# Substitutions in an antibody against an XRE family transcriptional regulator

Target, a bacterial XRE family transcriptional regulator: MKKQVEMCLGDQIRSERYRKNLSQLSLSQQCGLHRSYIGLIERGEKNITVINCMKVANALGISLSELIARVESSLISRDCLAEVS

Starting antibody Fv (heavy chain HC and light chain LC, each numbered sequentially): VH: DVQLQESGPSLVKPSQTLSLTCSVTGDSITNFKLSWIRKFPGNRLEYMGFVDSNGIAFYNPSLKSRISITRDTSKNQYYLDLNSVTTEDTATYYCANSRGAYWGQGTLVTVSA VL: DIVLTQSPATLSVTPGNSVSLSCRASQSVDKDLHWYQQKSHESPRLLIKYASRSLSGIPSRFSGSGSGTDFTLSINSVETEDFGMYFCQQDASPPPTFGGGTKLEIK

Computed backbone of the complex, before any changes:
């Protein structure tokens, strides 16, 4: 459960960052978080806090509720839940 | 097991649209994020774009004016359209899942007069 | 775009020996660097994810290291089945990009 949520959230953040044509550094600067923290989140290696998730969503120009809705929708995705290790 | 297979014409004339299909078996594509990647002669790989599990696409900016990636969930297929092709678009085209674990076998498309 | 420079372009090795393949990024990609193998007439095969993450089904002789701009794929005791092309790929910054490849061939 936790690992799947973290991986799906990371994937949704990376996908939306890509659509905005943002580097991890640029996103980190816009949301006031360290670039390595963005990397950890996107790789599914960090359990993000609600406050930090809101900062990321706002920097991506979407509401936290919209980001979470996309995560919940993608949790049934085998691609997001596939473990290669 | 998830399997991916590319299909489409092997020869396309300059200025035409290159259209390819990626057929997916072993999972529903409503659960999938699918990328298109191509390999040019000389072993150079280029990431073309993806469509995510919500049906939303990202395109490589170098191709954005010419590329469309879509899907049909009822047929469990993804589609690549690349408009206004030139001989520089000659390549082997692959579909792959976003995590890189599943790749199609690739299909060579030659753009020639 | 982030340029990934792989060296050497060709690496000749006798089976049983160990090798290291280099990938250098034009700017930091943190740990978002992945390694693929592609043998003749085959599709790419993911070997290493996120610089060093081991993958199920990949022989343990493959390992990766590095972060930031300098990355290494190591193959301990090369087997005859390992000959082919090796590519690094980053997805930290859009668009994702690939290195030019290293050809691993029998000496």
């Amino acid at each position: 459960m936790k690992k799947q949520v973290e991986m799906c959230l990371g994937d949704q953040i990376r996908s939306e960052r890509y659509r905005k044509n943002l580097s991890q550094l640029s996103l980190s600067q816009q949301c006031g978080l360290h670039r390595s923290y963005i990397g950890l989140i996107e790789r599914g290696e960090k359990n993000i806090t609600v406050i930090n998730c809101m900062k990321v969503a706002n920097a991506l120009g979407i509401s936290l509720s919209e980001l979470i809705a996309r995560v919940e929708s993608s949790l049934i995705s085998r691609d997001c839940l596939a473990e290669v290790s | 097991d998830v399997q991916l297979q590319e299909s489409g014409p092997s020869l396309v004339k300059p200025s035409q649209t290159l259209s390819l299909t990626c057929s997916v078996t072993g999972d529903s594509i409503t659960n999938f994020k699918l990328s298109w990647i191509r390999k040019f002669p000389g072993n150079r790989l280029e990431y073309m774009g993806f469509v995510d599990s919500n049906g939303i696409a990202f395109y490589n900016p170098s191709l954005k004016s010419r590329i469309s990636i879509t899907r049909d969930t009822s047929k469990n297929q993804y589609y690549l359209d690349l408009n206004s092709v030139t001989t520089e678009d000659t390549a082997t085209y692959y579909c792959a899942n976003s995590r890189g674990a599943y790749w199609g076998q690739g299909t060579l498309v030659t753009v020639s007069a | 775009d982030i340029v990934l420079t792989q060296s050497p372009a060709t690496l000749s090795v006798t089976p049983g020996n160990s090798v290291s393949l280099s990938c250098r990024a034009s700017q930091s990609v943190d740990k978002d660097l992945h390694w693929y193998q592609q043998k003749s007439h085959e599709s790419p095969r993911l070997l290493i994810k996120y610089a060093s993450r081991s993958l199920s089904g990949i022989p343990s002789r493959f390992s990766g290291s590095g972060s930031g701009t300098d990355f290494t794929l190591s193959i301990n005791s090369v087997e005859t089945e390992d000959f082919g092309m090796y590519f690094c790929q980053q997805d930290a910054s859009p668009p994702p990009t690939f290195g030019g490849g290293t050809k691993l061939e029998i000496k």

All structures and binding effects described here are computed predictions, not measurements.

## HC G26D and LC P94D

Do HC G26D and LC P94D damage the interface?

Result: Yes, predicted binding suffers greatly, and the starting sequence remains the working design. LC P94, in CDR-L3, packs against target Y18, N21 and L22, whereas aspartate keeps only Y18. HC D26, in CDR-H1, gains a backbone hydrogen bond to target R78, but HC N54 and HC I56 lose hydrogen bonds. Replacing a rigid, nonpolar ring with a charge is a plausible cause, though neither substitution is tested alone.

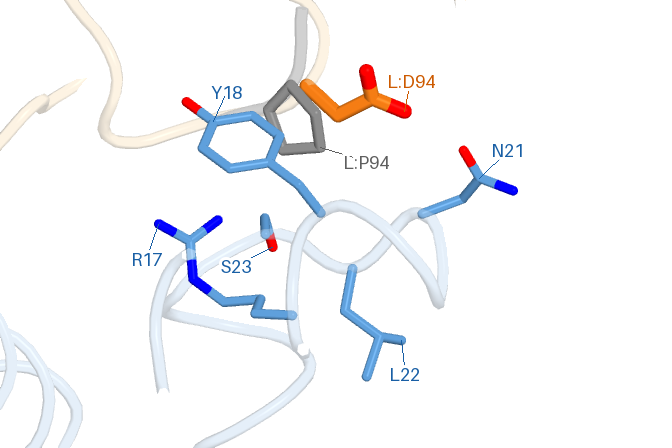
LC P94D beside target Y18, N21 and L22, with the old side chain gray, the new one orange and target residues blue. Throughout, dashed lines are the polar contacts of just the one model drawn; the text counts only contacts that most of the models share.

## HC I56L and LC D30N

How do HC I56L and LC D30N rate as modifications to binding?

Result: Neutral, most likely, so neither is kept. In CDR-H2, HC L56 still packs against target R19 and reaches R70, but loses the backbone hydrogen bond to R19. In CDR-L1, neutral LC N30 gives up aspartate's salt bridge with target R43. That bridge appears dispensable, unless the new packing compensates.

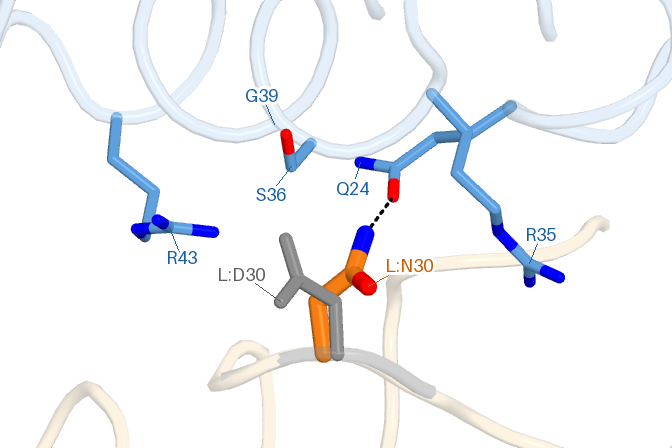
LC D30N near target Q24, R35 and R43.

## HC F32T, HC A101Y and LC P96W

What happens to affinity with HC F32T, HC A101Y and LC P96W?

Result: Predicted affinity falls, and the mutant is dropped. HC T32 loses phenylalanine's packing on target D79, while HC Y101 newly reaches target A82 and E83. LC W96 keeps proline's contact with target Y18 and adds R14, but LC D91 loses its backbone hydrogen bond to Y18. The bulky tryptophan may disturb CDR-L3.

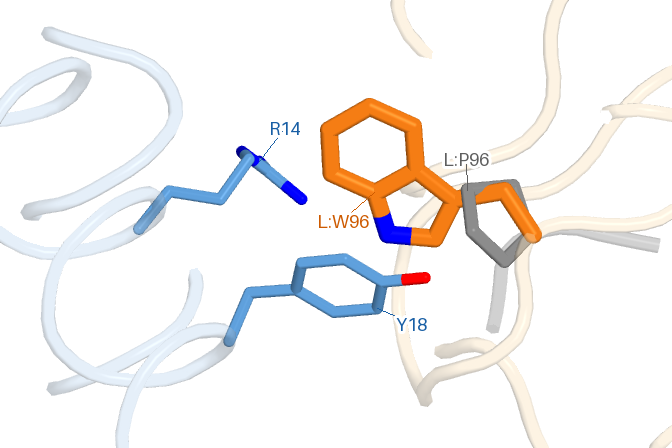
LC P96W beside target R14 and Y18.

## HC I29V, HC R99K and LC D32E

What do HC I29V, HC R99K and LC D32E do to the interaction?

Result: They tighten the modelled interaction, and this mutant becomes the working design. LC E32 preserves the salt bridges with target R14 and R43, and packs against Q24 where aspartate made a hydrogen bond. In CDR-H3, HC R99 only grazes the target, whereas lysine packs on target D79 and hydrogen-bonds to its backbone. HC 29 makes no lasting contact either way. The longer acid or the better-seated lysine could help, but their shares cannot be separated.

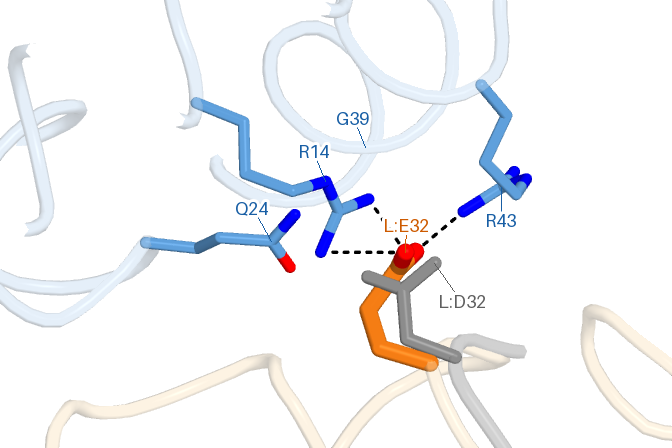
LC D32E among target R14, Q24 and R43.

## HC K33R and LC E32Y

Is the interface harmed by HC K33R and LC E32Y?

Result: Yes, predicted binding suffers severely, and both are discarded. The mutant has no reliable bound model, so only the old contacts can guide us. HC K33 pairs with target D11 and hydrogen-bonds to S15 and D79, while LC E32 pairs with target R14 and R43. Tyrosine removes the negative charge, and arginine may not fit lysine's site. Either could be responsible.

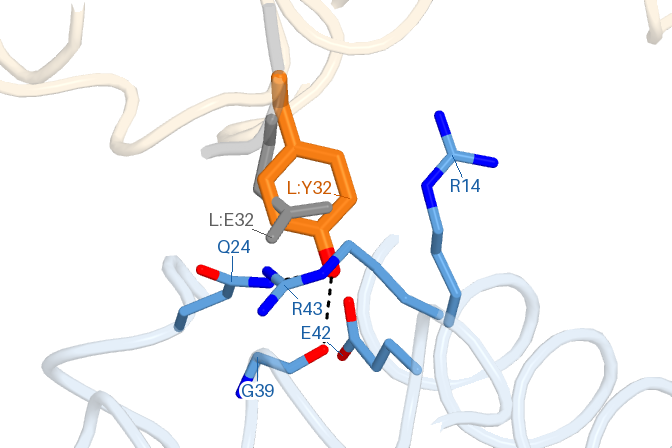
LC E32Y with target R14, Q24 and R43.

## HC F58N and LC S28Y

How should HC F58N and LC S28Y be rated for binding?

Result: Harmful, most likely, and the working design stands. HC F58, in CDR-H2, packs against target Y18 and R19, while asparagine offers only a hydrogen bond to the Y18 backbone. LC Y28 trades a backbone hydrogen bond to target R35 for packing. HC D52 also loses its salt bridge with target R19. The missing aromatic face beside Y18 is a reasonable suspect.

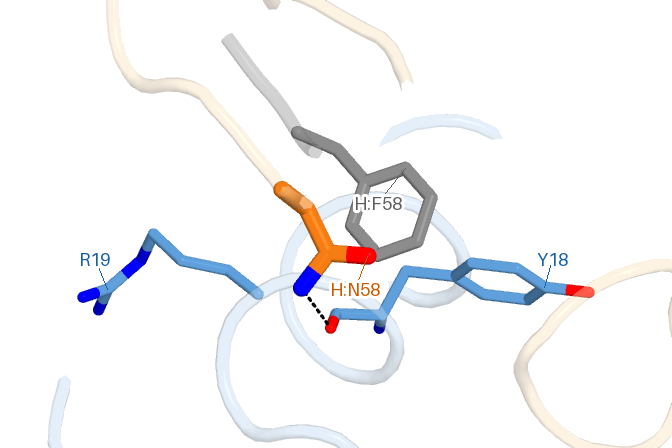
HC F58N beside target Y18 and R19.

## HC I56Y and LC K31Y

How does affinity respond to HC I56Y and LC K31Y?

Result: Predicted affinity holds steady, and neither is adopted. HC Y56 packs on target R19 and R70 as isoleucine does, and the backbone hydrogen bond to R19 passes to HC A57. LC Y31 packs on target R43 as lysine does. Both sites seem to have room for a ring, although HC D52 and LC D30 lose their salt bridges.

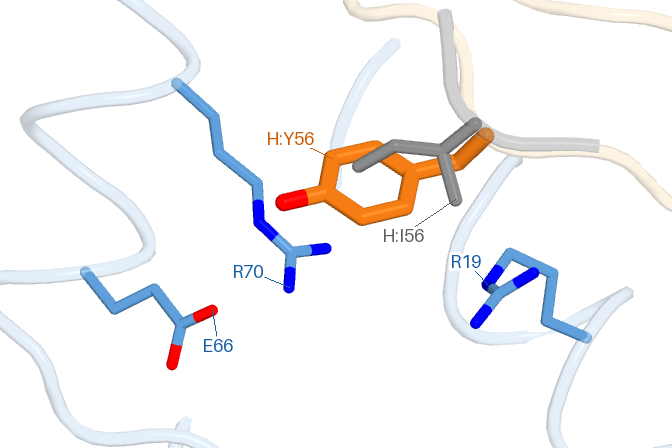
HC I56Y near target R19, E66 and R70.

## HC N97H, LC D30Y and LC L55E

What effect do HC N97H, LC D30Y and LC L55E have on the interaction?

Result: They loosen the modelled interaction and are not kept. HC H97 gains contacts with target R78 and D79, and LC 55 has no stable contact before or after. LC Y30 swaps the salt bridge with target R43 for packing on R35, while LC S28 loses its hydrogen bond to R35. Since the mutant carrying LC D30N holds, tyrosine's bulk is a likelier problem than the lost charge, though the other substitutions may contribute.

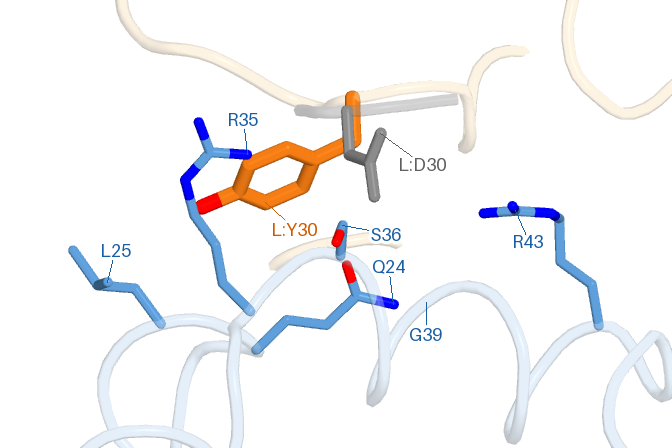
LC D30Y near target Q24, R35 and R43.

## LC E32L, LC S56Y and LC P96V

Do LC E32L, LC S56Y and LC P96V weaken the interface?

Result: Yes, predicted binding drops sharply, no dependable bound arrangement emerges, and the mutant is set aside. Leucine cannot replace the salt bridges of LC E32 with target R14 and R43. LC P96V removes a ring that packs on target Y18, while LC S56 only brushes target S85. Both mutants lacking an acid at LC 32 fare very poorly, suggesting that the charge matters, though each has other changes.

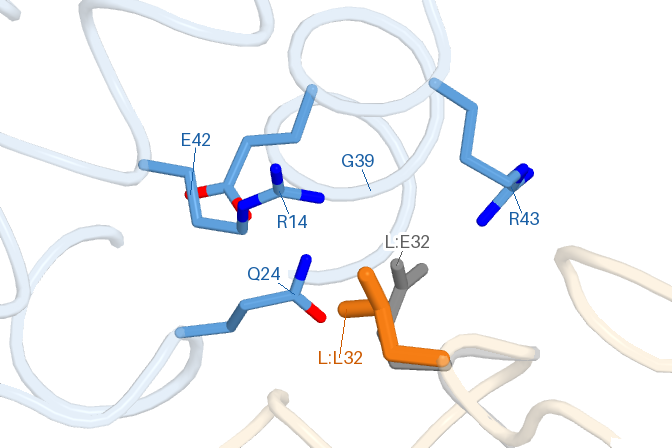
LC E32L with target R14, Q24 and R43.

## HC A101V and LC K31L

How do HC A101V and LC K31L rate for binding?

Result: Beneficial, most likely, and both enter the working design. LC L31 keeps the packing on target R43 without placing a positive charge beside it. Tyrosine also removes that charge, yet its mutant shows no gain, so charge relief is at best a partial explanation. HC 101 has no lasting target contact as alanine or valine, and any effect there is probably indirect. The gain comes despite LC D30 losing its bridge to R43.

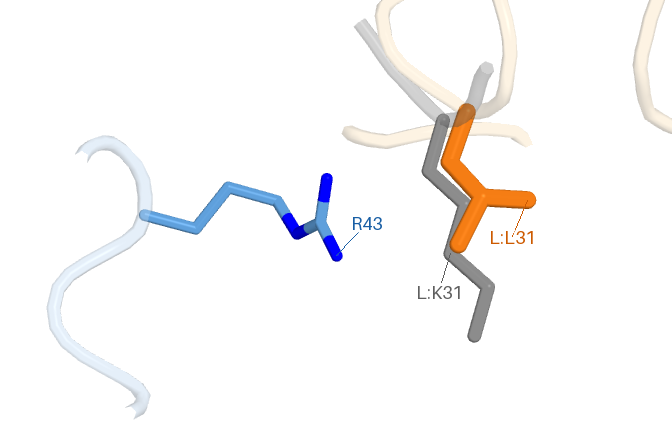
LC K31L beside target R43.

## HC F58Y, HC K99G and LC S93A

What becomes of affinity with HC F58Y, HC K99G and LC S93A?

Result: Predicted affinity stays about level, so the working design is unchanged. HC Y58 retains the packing on target Y18 and R19, and LC A93 retains that on target S23. HC G99 loses lysine's packing but hydrogen-bonds to target D79 through its own backbone, suggesting that a lysine here is not essential.

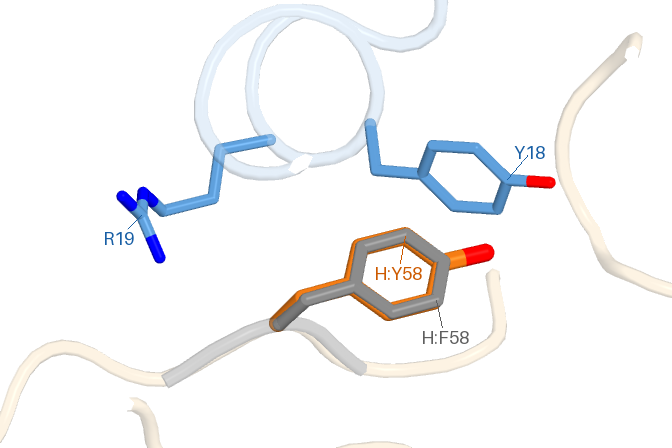
HC F58Y next to target Y18 and R19.

## LC S28D

What does LC S28D do to the interaction?

Result: Nothing notable; the modelled interaction holds, and serine stays. Aspartate keeps the backbone hydrogen bond to target R35 and adds packing and a salt bridge with it. An ion pair can cost as much in lost hydration as it returns, which may explain the lack of gain.

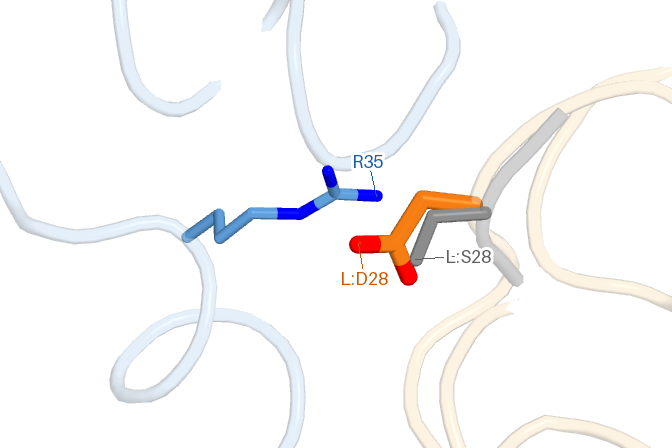
LC S28D beside target R35.

## HC F58Y

Does HC F58Y on its own damage the interface?

Result: No, binding likely holds, and phenylalanine is retained. Both rings pack against target Y18 and R19, and the hydroxyl adds no contact. Set beside the weaker mutant carrying HC F58N, this suggests that the ring is the useful part.

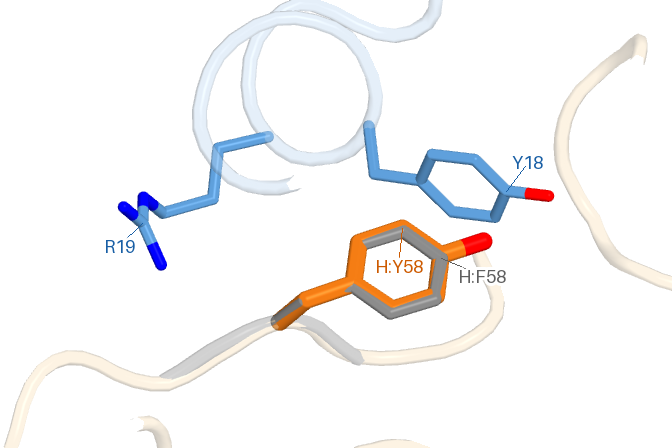
HC F58Y with target Y18 and R19.

## LC R53T and LC L55I

How would you rate LC R53T and LC L55I for binding?

Result: Neutral, most likely, and neither is carried forward. In CDR-L2, LC R53 forms a salt bridge with target E45 but also lies near the positive target R43. Threonine removes both the attraction and the repulsion, which may cancel. LC 55 only skims target V84 and S85 with either side chain.

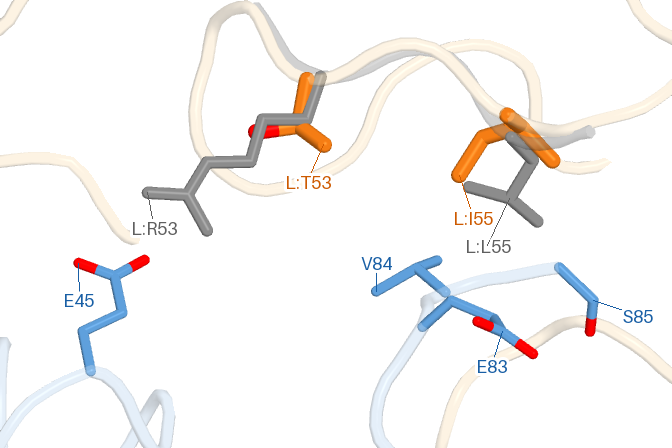
LC R53T and LC L55I with target E45, E83, V84 and S85.

## HC D52N and HC V101K

What happens to affinity when HC D52N and HC V101K are introduced?

Result: Predicted affinity barely moves, and the working design stays. HC N52 replaces the salt bridge to target R19 with a hydrogen bond to S15, and HC N54 gains one to target Q12. HC I56 and HC F58 also lose contacts with R19, so CDR-H2 seems to have an alternative, comparable fit. HC 101 still makes no stable contact.

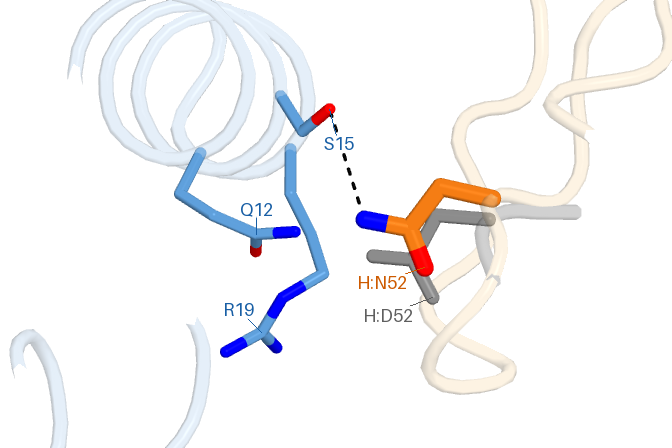
HC D52N near target Q12, S15 and R19.

## HC A57L

How does HC A57L affect the interaction?

Result: It tightens the modelled interaction and joins the working design. Alanine and leucine both hardly reach target R19, but their neighbours shift. HC D52 and HC I56 gain contacts with target S15, and HC N54 with Q12, while several contacts with R19 disappear. Leucine may reshape or steady CDR-H2. A similar shift brings no gain in the preceding mutant, however, so the contacts do not fully explain this result.

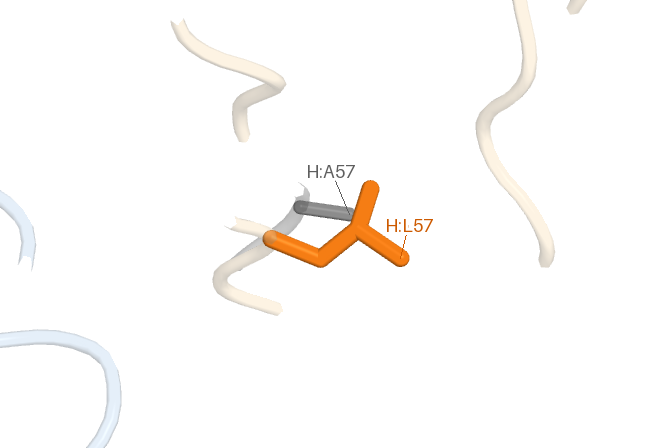
HC A57L, with no target residue close enough to be drawn.

## HC I56V

Does HC I56V hurt the interface?

Result: No, binding likely holds, and isoleucine stays. Valine is smaller but still packs on target S15 and R19. Together with the leucine and tyrosine mutants, this suggests that the site accepts hydrophobic side chains of varied size.

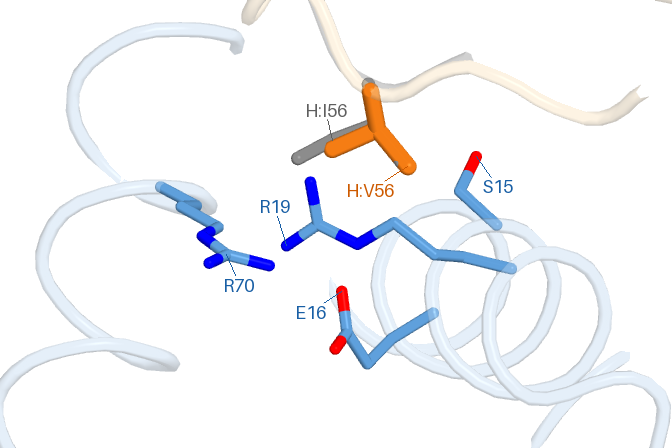
HC I56V beside target S15, R19 and R70.

## HC F32I, LC L55I and LC A92S

How do HC F32I, LC L55I and LC A92S rate as changes to binding?

Result: Neutral, most likely, so none is kept. HC I32 loses phenylalanine's packing on target R78, and HC N31 loses a backbone hydrogen bond there. LC S92 keeps the backbone bonds to target R17 and Q24 and adds a side-chain hydrogen bond to Q24, while LC D30 regains its bridge to target R43. LC 55 remains peripheral. The gains and losses may balance.

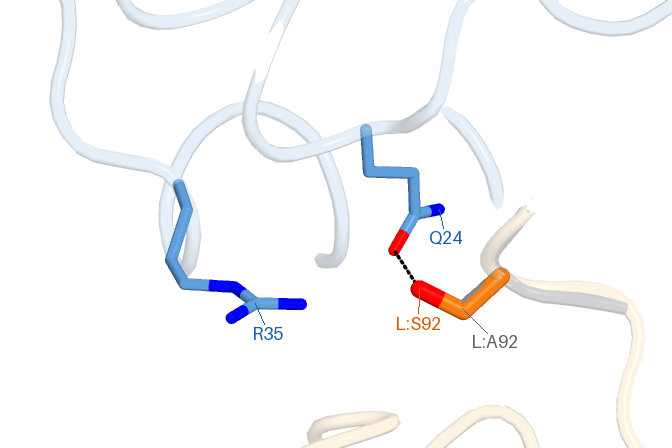
LC A92S near target Q24 and R35.

## The best design and what the target favors

The best design carries HC I29V, HC A57L, HC R99K, HC A101V, LC K31L and LC D32E. It is predicted to bind far better than the start, with a confidently modelled interface.

Final sequence: VH: DVQLQESGPSLVKPSQTLSLTCSVTGDSVTNFKLSWIRKFPGNRLEYMGFVDSNGILFYNPSLKSRISITRDTSKNQYYLDLNSVTTEDTATYYCANSKGVYWGQGTLVTVSA VL: DIVLTQSPATLSVTPGNSVSLSCRASQSVDLELHWYQQKSHESPRLLIKYASRSLSGIPSRFSGSGSGTDFTLSINSVETEDFGMYFCQQDASPPPTFGGGTKLEIK

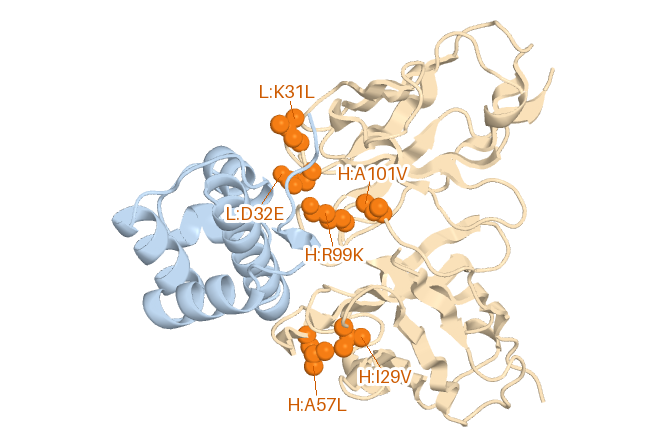
The whole final complex, with the target pale blue, the binder pale orange and side chains that differ from the start as orange spheres.

The predictions favor an acid at LC 32, glutamate in the best design, between target R14 and R43, with LC D91 also pairing with R14. They favor keeping lysine at HC 33, opposite target D11, S15 and D79. Around target Y18, they favor rings: HC F50, phenylalanine or tyrosine at HC 58, and prolines at LC 94 and LC 96. HC D27, HC N31 and HC F32 hold target I76 to R78, although isoleucine appears tolerable at HC 32.

Leucine is favored at HC 57, apparently for indirect reasons, as is the combination of LC L31 and HC V101. HC 56 accepts varied hydrophobic side chains, and salt bridges from LC 28, LC 30, LC 53 and HC 52 appear optional.

The changes to avoid, all inferred from mutants with several substitutions, are removing the acid at LC 32, replacing HC K33 or either CDR-L3 proline that touches target Y18, losing the ring at HC 58, and placing tyrosine at LC 28 or LC 30.